Q: The target is a peptidase inhibitor from Micromonospora, possibly a single domain of it: MRHIGTTLAGLALVGTTVLAGAPAQAAAPATTDALALSCPSTGALCLYKDAGFLNILDVLNGSASLVNTNADNAVTSVRNRGTCAYKLYRNGDRSDSPITVGPRTEISNLGTFWGLQWNDSISYAQIWC

The starting minibinder is: LEEELKVFKKFMKAFDYFYSEEKIKEVLEKAMKNPKAKKLLEEHVKKMKEMMKTKDEKKEKKLMSELNKLYMQILDQ

Backbone model:
Amino acid sequence: MRHIGTTLAGLALVGTTVLAGAPAQAAAPATTDALALSCPSTGALCLYKDAGFLNILDVLNGSASLVNTNADNAVTSVRNRGTCAYKLYRNGDRSDSPITVGPRTEISNLGTFWGLQWNDSISYAQIWC
Amino acid sequence: LEEELKVFKKFMKAFDYFYSEEKIKEVLEKAMKNPKAKKLLEEHVKKMKEMMKTKDEKKEKKLMSELNKLYMQILDQ
């Protein structure tokens, strides 16, 4: 269930001097997620919603649970821009057997590469140095 | 370099560990052209074989760290 702040973020919160005048963030094209993440050239595991590294969901700099985030069970492609491997688990408690993505390695479609059970199913990423 | 590729394939299957085919080709090509890269690849292959033989989780973790480092060193050649 994604109740990710059905509220508009920070509507009245960040009221500084020119609060209403120029909330740099609020003026962005609302429907396109103007806060686009970008995959850094080094050091991170990048997680994407769609195959072919489209619609980035998260950028991880170490181990992380995806449970209760918008990336949980939504990842279709990954880029490992780091020097360590990452184990990817389908269960947030790591009760399953993971697959491992090596350093500087990309997978453009988890489901076609490892089988459909890996599509939209990742719940935990563990850095493995 | 056919033997080294076989070891990569065995390692990937044993650990459900993925190296991209393009990066493996790059590693092998560098080893054909560069004696330093060749030495690094030989060490990488040795450690993959060692890791496939061990049951010790502490040793496995150490070997993985060494493999990651060697792999990156080859790619930097």

A: All structures and binding effects discussed here are computed predictions, and none are measured.

Q: True or false: mutating the binder's Tyr17 to Arg and Tyr71 to Lys would cost it some binding.

A: True, predicted binding falls. Tyr17, in a loop, lies against target Ala85, Thr100, Gly102 and Pro103, while Tyr71 in helix 4 grazes Pro103. The variant has no reliable bound position. Flexible, charged chains may replace these rings poorly, but their effects cannot be separated.

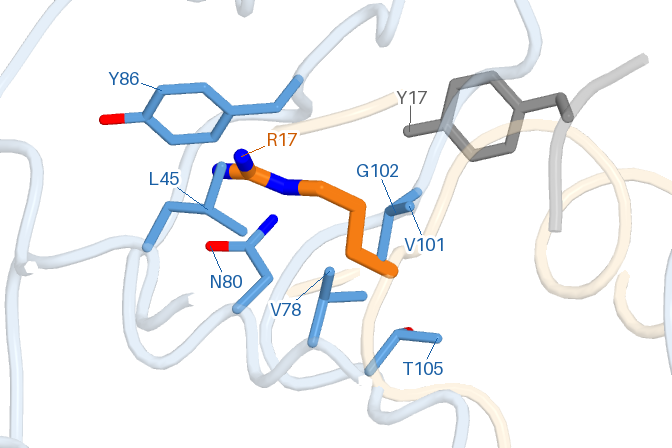
Tyr17 to Arg, overlaid on the earlier pose near target Val101, Gly102 and Thr105, with the old side chain gray, the new one orange and target residues blue. Throughout, dashed lines are the polar contacts of just the one model drawn; the discussion ignores those that don't recur across predictions.

Q: Does Lys61 to Glu make the binder stick better?

A: No, predicted binding stays roughly where it was. Lys61, in helix 4, only brushes target Trp128, and Glu makes no lasting contact, so little seems to be at stake. The starting sequence remains the working design.

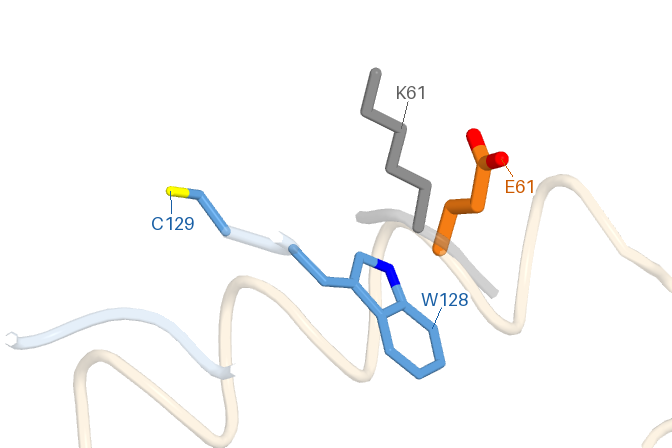
Lys61 to Glu, beside target Trp128 and Cys129.

Q: Characterise the binding outcome of Met64 to Asn.

A: Greatly improved binding is predicted. Met64, in helix 4, rests against target Trp128. Asn keeps that contact and adds a hydrogen bond to the tryptophan's backbone, which Met's nonpolar side chain cannot offer and which probably explains the gain. Binder Asn68 also gains contact with target Cys84. Asn64 enters the working design.

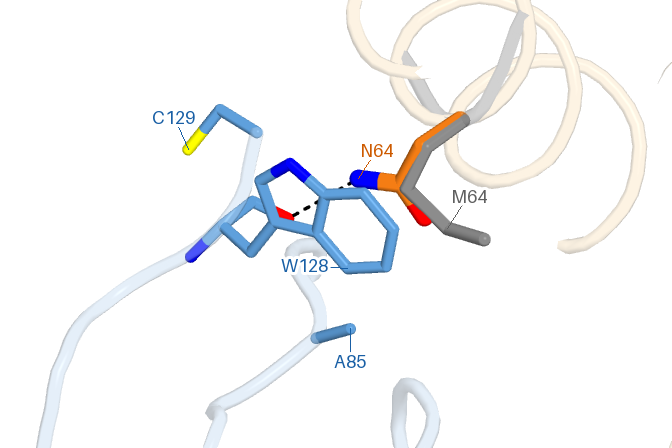
Met64 to Asn, with the old binder overlaid on the new pose, near target Ala85, Trp128 and Cys129.

Q: Does Glu21 to Gln improve complementarity at the interface?

A: No, modelled binding worsens sharply. Neither residue at this helix 2 position touches the target consistently. Elsewhere, binder Tyr17 and Met51 lose their packing against target Trp128, while Lys61 gains some. The contacts do not explain why removing this charge has such reach.

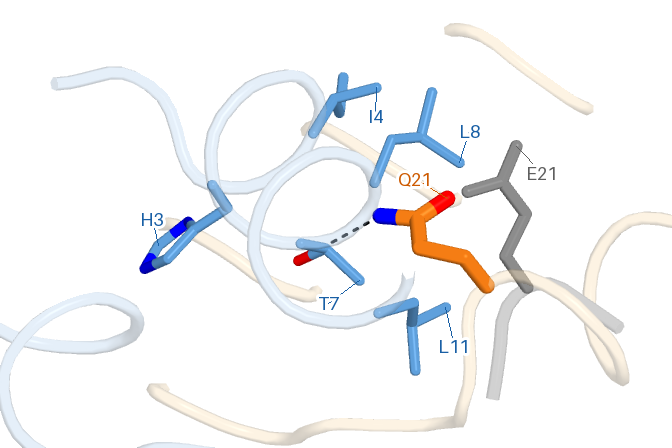
Glu21 to Gln, with target His3, Ile4, Thr7 and Leu8.

Q: Is the interaction likely to be reinforced by Asp16 to Asn with Tyr17 to Met?

A: No, the prediction has it badly undermined. Asp16, in the loop, leans on target Ile99 and forms a backbone hydrogen bond with Thr100, while Tyr17 now covers target Thr100, Gly102 and Trp128. The variant cannot be placed with confidence. Losing the flat ring may matter, but so may losing the charge.

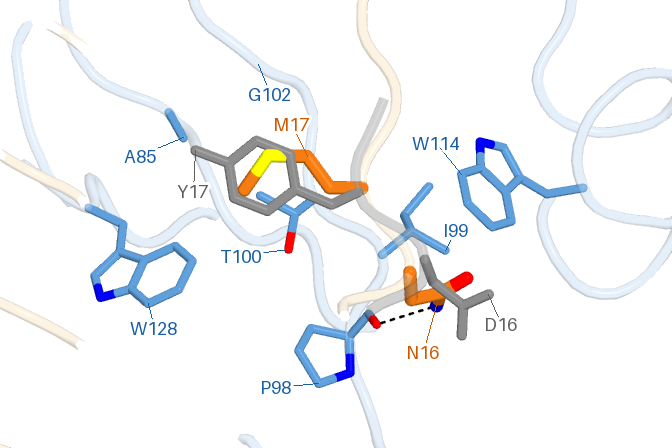
Asp16 to Asn and Tyr17 to Met, near target Ile99, Thr100, Gly102 and Trp128.

Q: True or false: compared with the working design, Tyr17 to Gln changes binding very little.

A: False, predicted binding deteriorates greatly, and the docking becomes uncertain. This isolates position 17. Gln probably lacks the broad aromatic face needed to span target Thr100, Gly102 and Trp128.

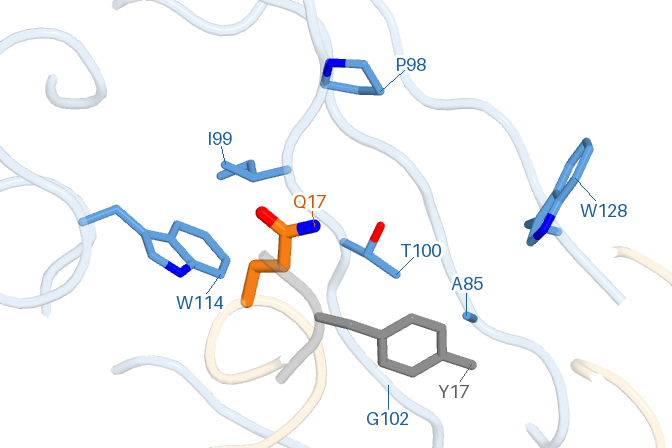
Tyr17 to Gln, near target Thr100, Gly102 and Trp128.

Q: True or false: Lys61 to Leu would cost some binding.

A: True, a loss is predicted. Lys61 skims target Trp128 and Cys129, whereas Leu packs against Trp128. That closer nonpolar contact brings no net benefit, for reasons the contacts leave unclear.

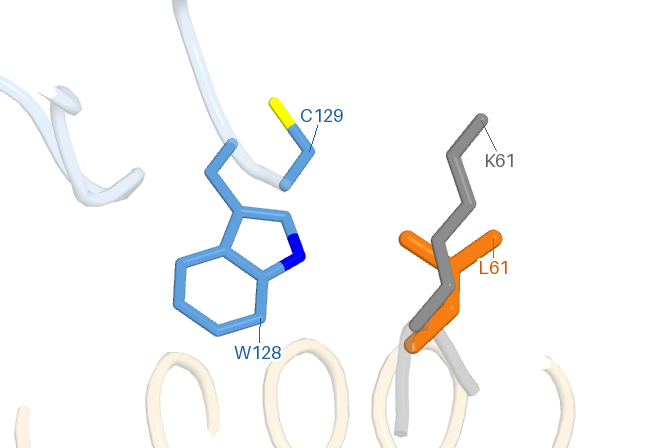
Lys61 to Leu, beside target Trp128 and Cys129.

Q: Does Phe18 to Pro make the binder stick better?

A: No, predicted binding is much worse, with no dependable pose. In the loop, Phe18 hydrogen-bonds through its backbone to target Thr100, Gly102 and Thr105, and its ring meets target Phe113 and Trp114. Proline has no backbone NH and restricts the chain's shape, so it probably disrupts this pairing.

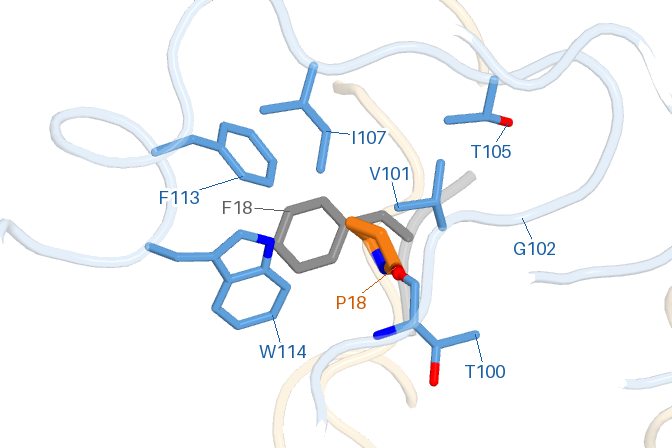
Phe18 to Pro, among target Thr100, Gly102, Thr105, Phe113 and Trp114.

Q: Characterise the outcome of Asp16 to Pro with Glu21 to Pro.

A: Severely impaired binding is predicted, and the placement is unreliable. Asp16 pairs with the backbone of target Thr100, while Glu21 has no stable contact. Proline could distort the loop, helix 2 or both.

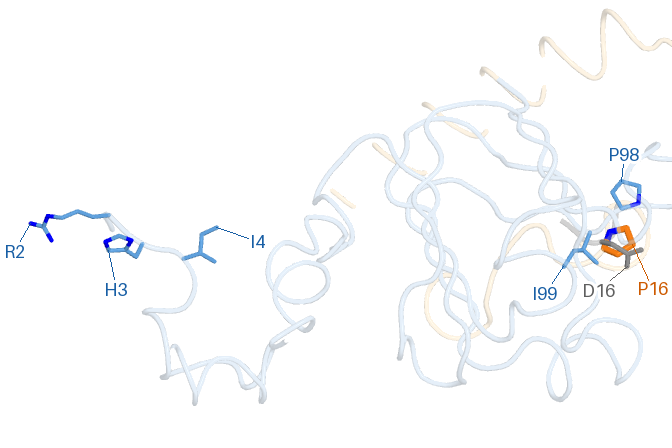
Asp16 to Pro, near target Pro98 and Ile99.

Q: Does Ala14 to Glu with Phe18 to Pro improve complementarity?

A: No, computed binding drops steeply, leaving no convincing pose. Ala14, in helix 1, has no regular target contact. Pro18 alone is already very damaging, so this shows only that Glu14 does not rescue it.

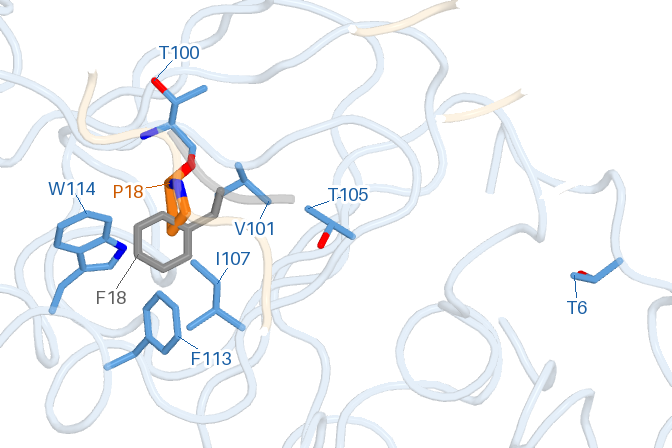
Phe18 to Pro, near target Thr100, Thr105, Ile107, Phe113 and Trp114.

Q: Is the interaction likely to be reinforced by Ser20 to Arg?

A: No, it is predicted to be much weaker. Ser20, in the loop, makes a backbone hydrogen bond to target Thr105, and the variant finds no trustworthy position. Arg could in principle make that bond, so its bulk or charge may be the obstacle.

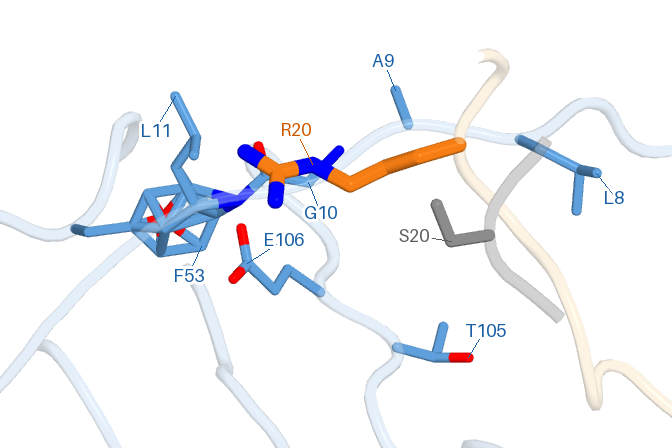
Ser20 to Arg, overlaid on the earlier pose near target Thr105 and Glu106.

Q: True or false: Lys55 to Ala with Lys61 to Glu changes binding very little.

A: False, predicted binding improves. Loop position 55 stays clear of the target, but Glu61 replaces Lys's glancing touch with packing and a hydrogen bond to target Trp128. Its carboxylate is a natural partner for the ring NH. Glu61 made little difference earlier, so Asn64 may help position it, or Ala55 may contribute. Both mutations join the working design.

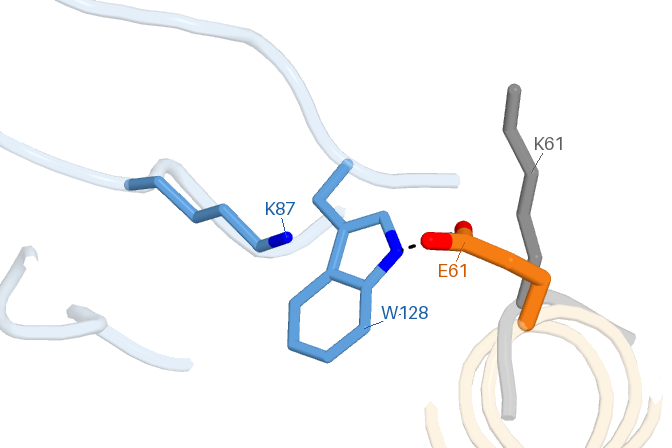
Lys61 to Glu, beside target Lys87 and Trp128.

Q: True or false: Tyr17 to Glu with Lys23 to Arg would cost some binding.

A: True, the predicted loss is large, and the pose is uncertain. Tyr17 covers target Ala85, Thr100, Gly102 and Trp128, while Lys23 in helix 2 just grazes target Arg104. Losing the ring is the likelier cause, given the Gln17 result, though Arg23 is not tested alone.

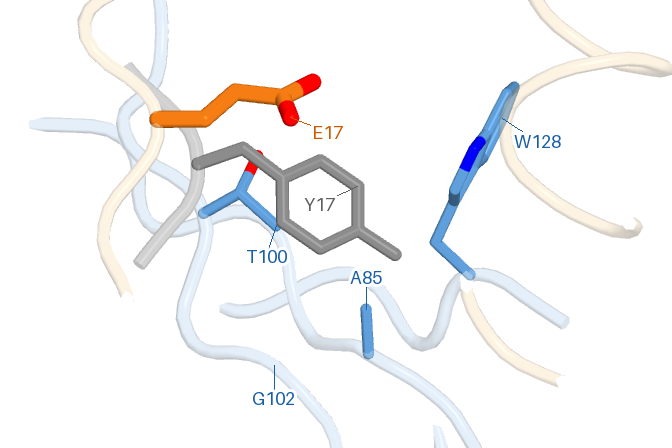
Tyr17 to Glu, among target Ala85, Thr100, Gly102 and Trp128.

Q: Does Glu61 to Met make the binder stick better?

A: No, modelled binding is far worse. The hydrogen bond to target Trp128 disappears, and Met only brushes Trp128 and Cys129. Together with Leu61, this suggests that a nonpolar side chain suits the position poorly.

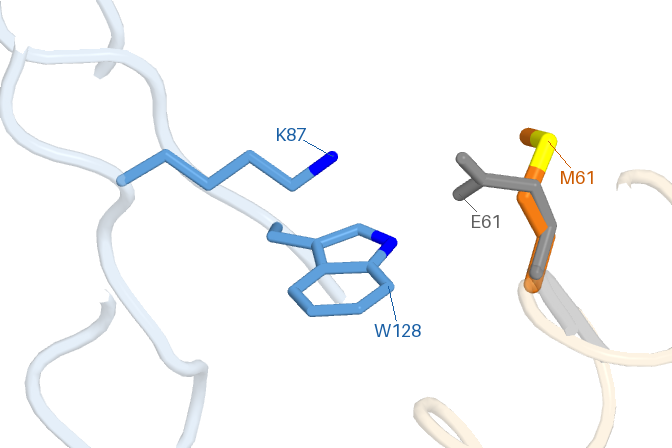
Glu61 to Met, beside target Lys87 and Trp128.

Q: Characterise the outcome of Phe18 to Gln with Glu61 to Asp.

A: Improved binding is predicted. Gln18 keeps the backbone bonds to target Thr100 and Gly102 and the packing against Thr105, Ile107 and Phe113, and also reaches Trp114. The shorter Asp61 retains the hydrogen bond to target Trp128 but not the packing. Binder Ser20, Met72 and Leu75 lose packing against target Thr105, Pro103 and Arg104, respectively. Neither mutation can be credited alone, but position 18 apparently needs no ring. Both enter the working design.

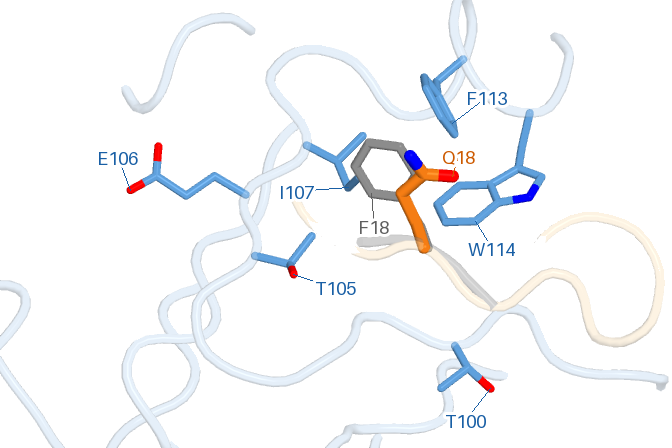
Phe18 to Gln, among target Thr100, Thr105, Ile107, Phe113 and Trp114.

Q: Does Gln18 to Asn with Asp61 to Leu improve complementarity?

A: No, predicted binding worsens greatly, with no well-defined pose. Asn may be too short to reach target Phe113 and Trp114, and Leu cannot replace Asp's hydrogen bond to target Trp128. Either could be responsible.

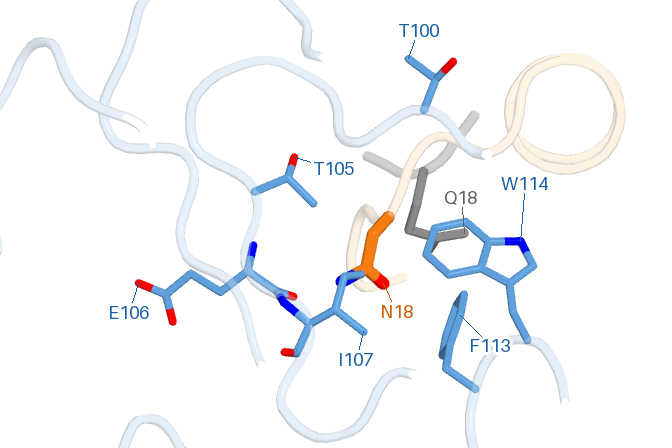
Gln18 to Asn, overlaid on the earlier pose near target Thr105, Ile107, Phe113 and Trp114.

Q: Which design is best overall?

A: The one carrying Phe18 to Gln, Lys55 to Ala, Lys61 to Asp and Met64 to Asn. It is predicted to bind far better than the start, with a confidently modelled interface.

Its sequence is: LEEELKVFKKFMKAFDYQYSEEKIKEVLEKAMKNPKAKKLLEEHVKKMKEMMKTADEKKEDKLNSELNKLYMQILDQ

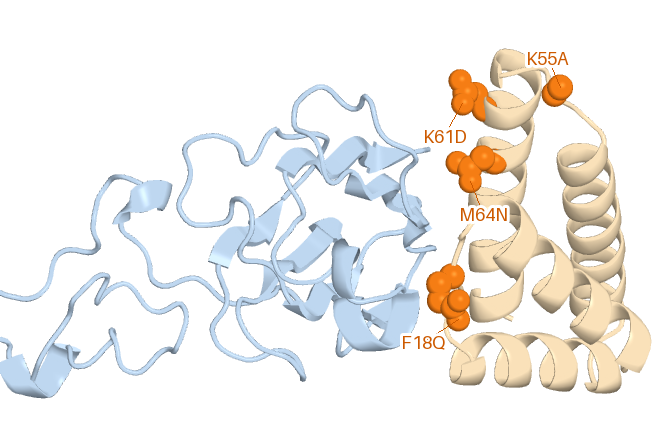
The final complex, with the target pale blue, the binder pale orange and the mutated side chains as orange spheres.

Q: What does this target want from a binder?

A: The predictions favor a loop whose backbone, at binder positions 16, 18 and 20, hydrogen-bonds to target Thr100, Gly102 and Thr105. They favor Tyr at 17, a side chain at 18 that reaches target Phe113 and Trp114, as Gln and Phe can, and the small Ser over Arg at 20.

Around target Trp128, they favor hydrogen-bonding partners: Asp or Glu at binder position 61, and Asn at 64 and 68 for the target's backbone. Binder Met51 also packs against Trp128, while Tyr71 and Met72 meet target Pro103 and Arg104, respectively.

They disfavor proline in the binding loop, losing the ring at 17, nonpolar residues at 61, and replacing Glu21, even though it has no steady contact with the target.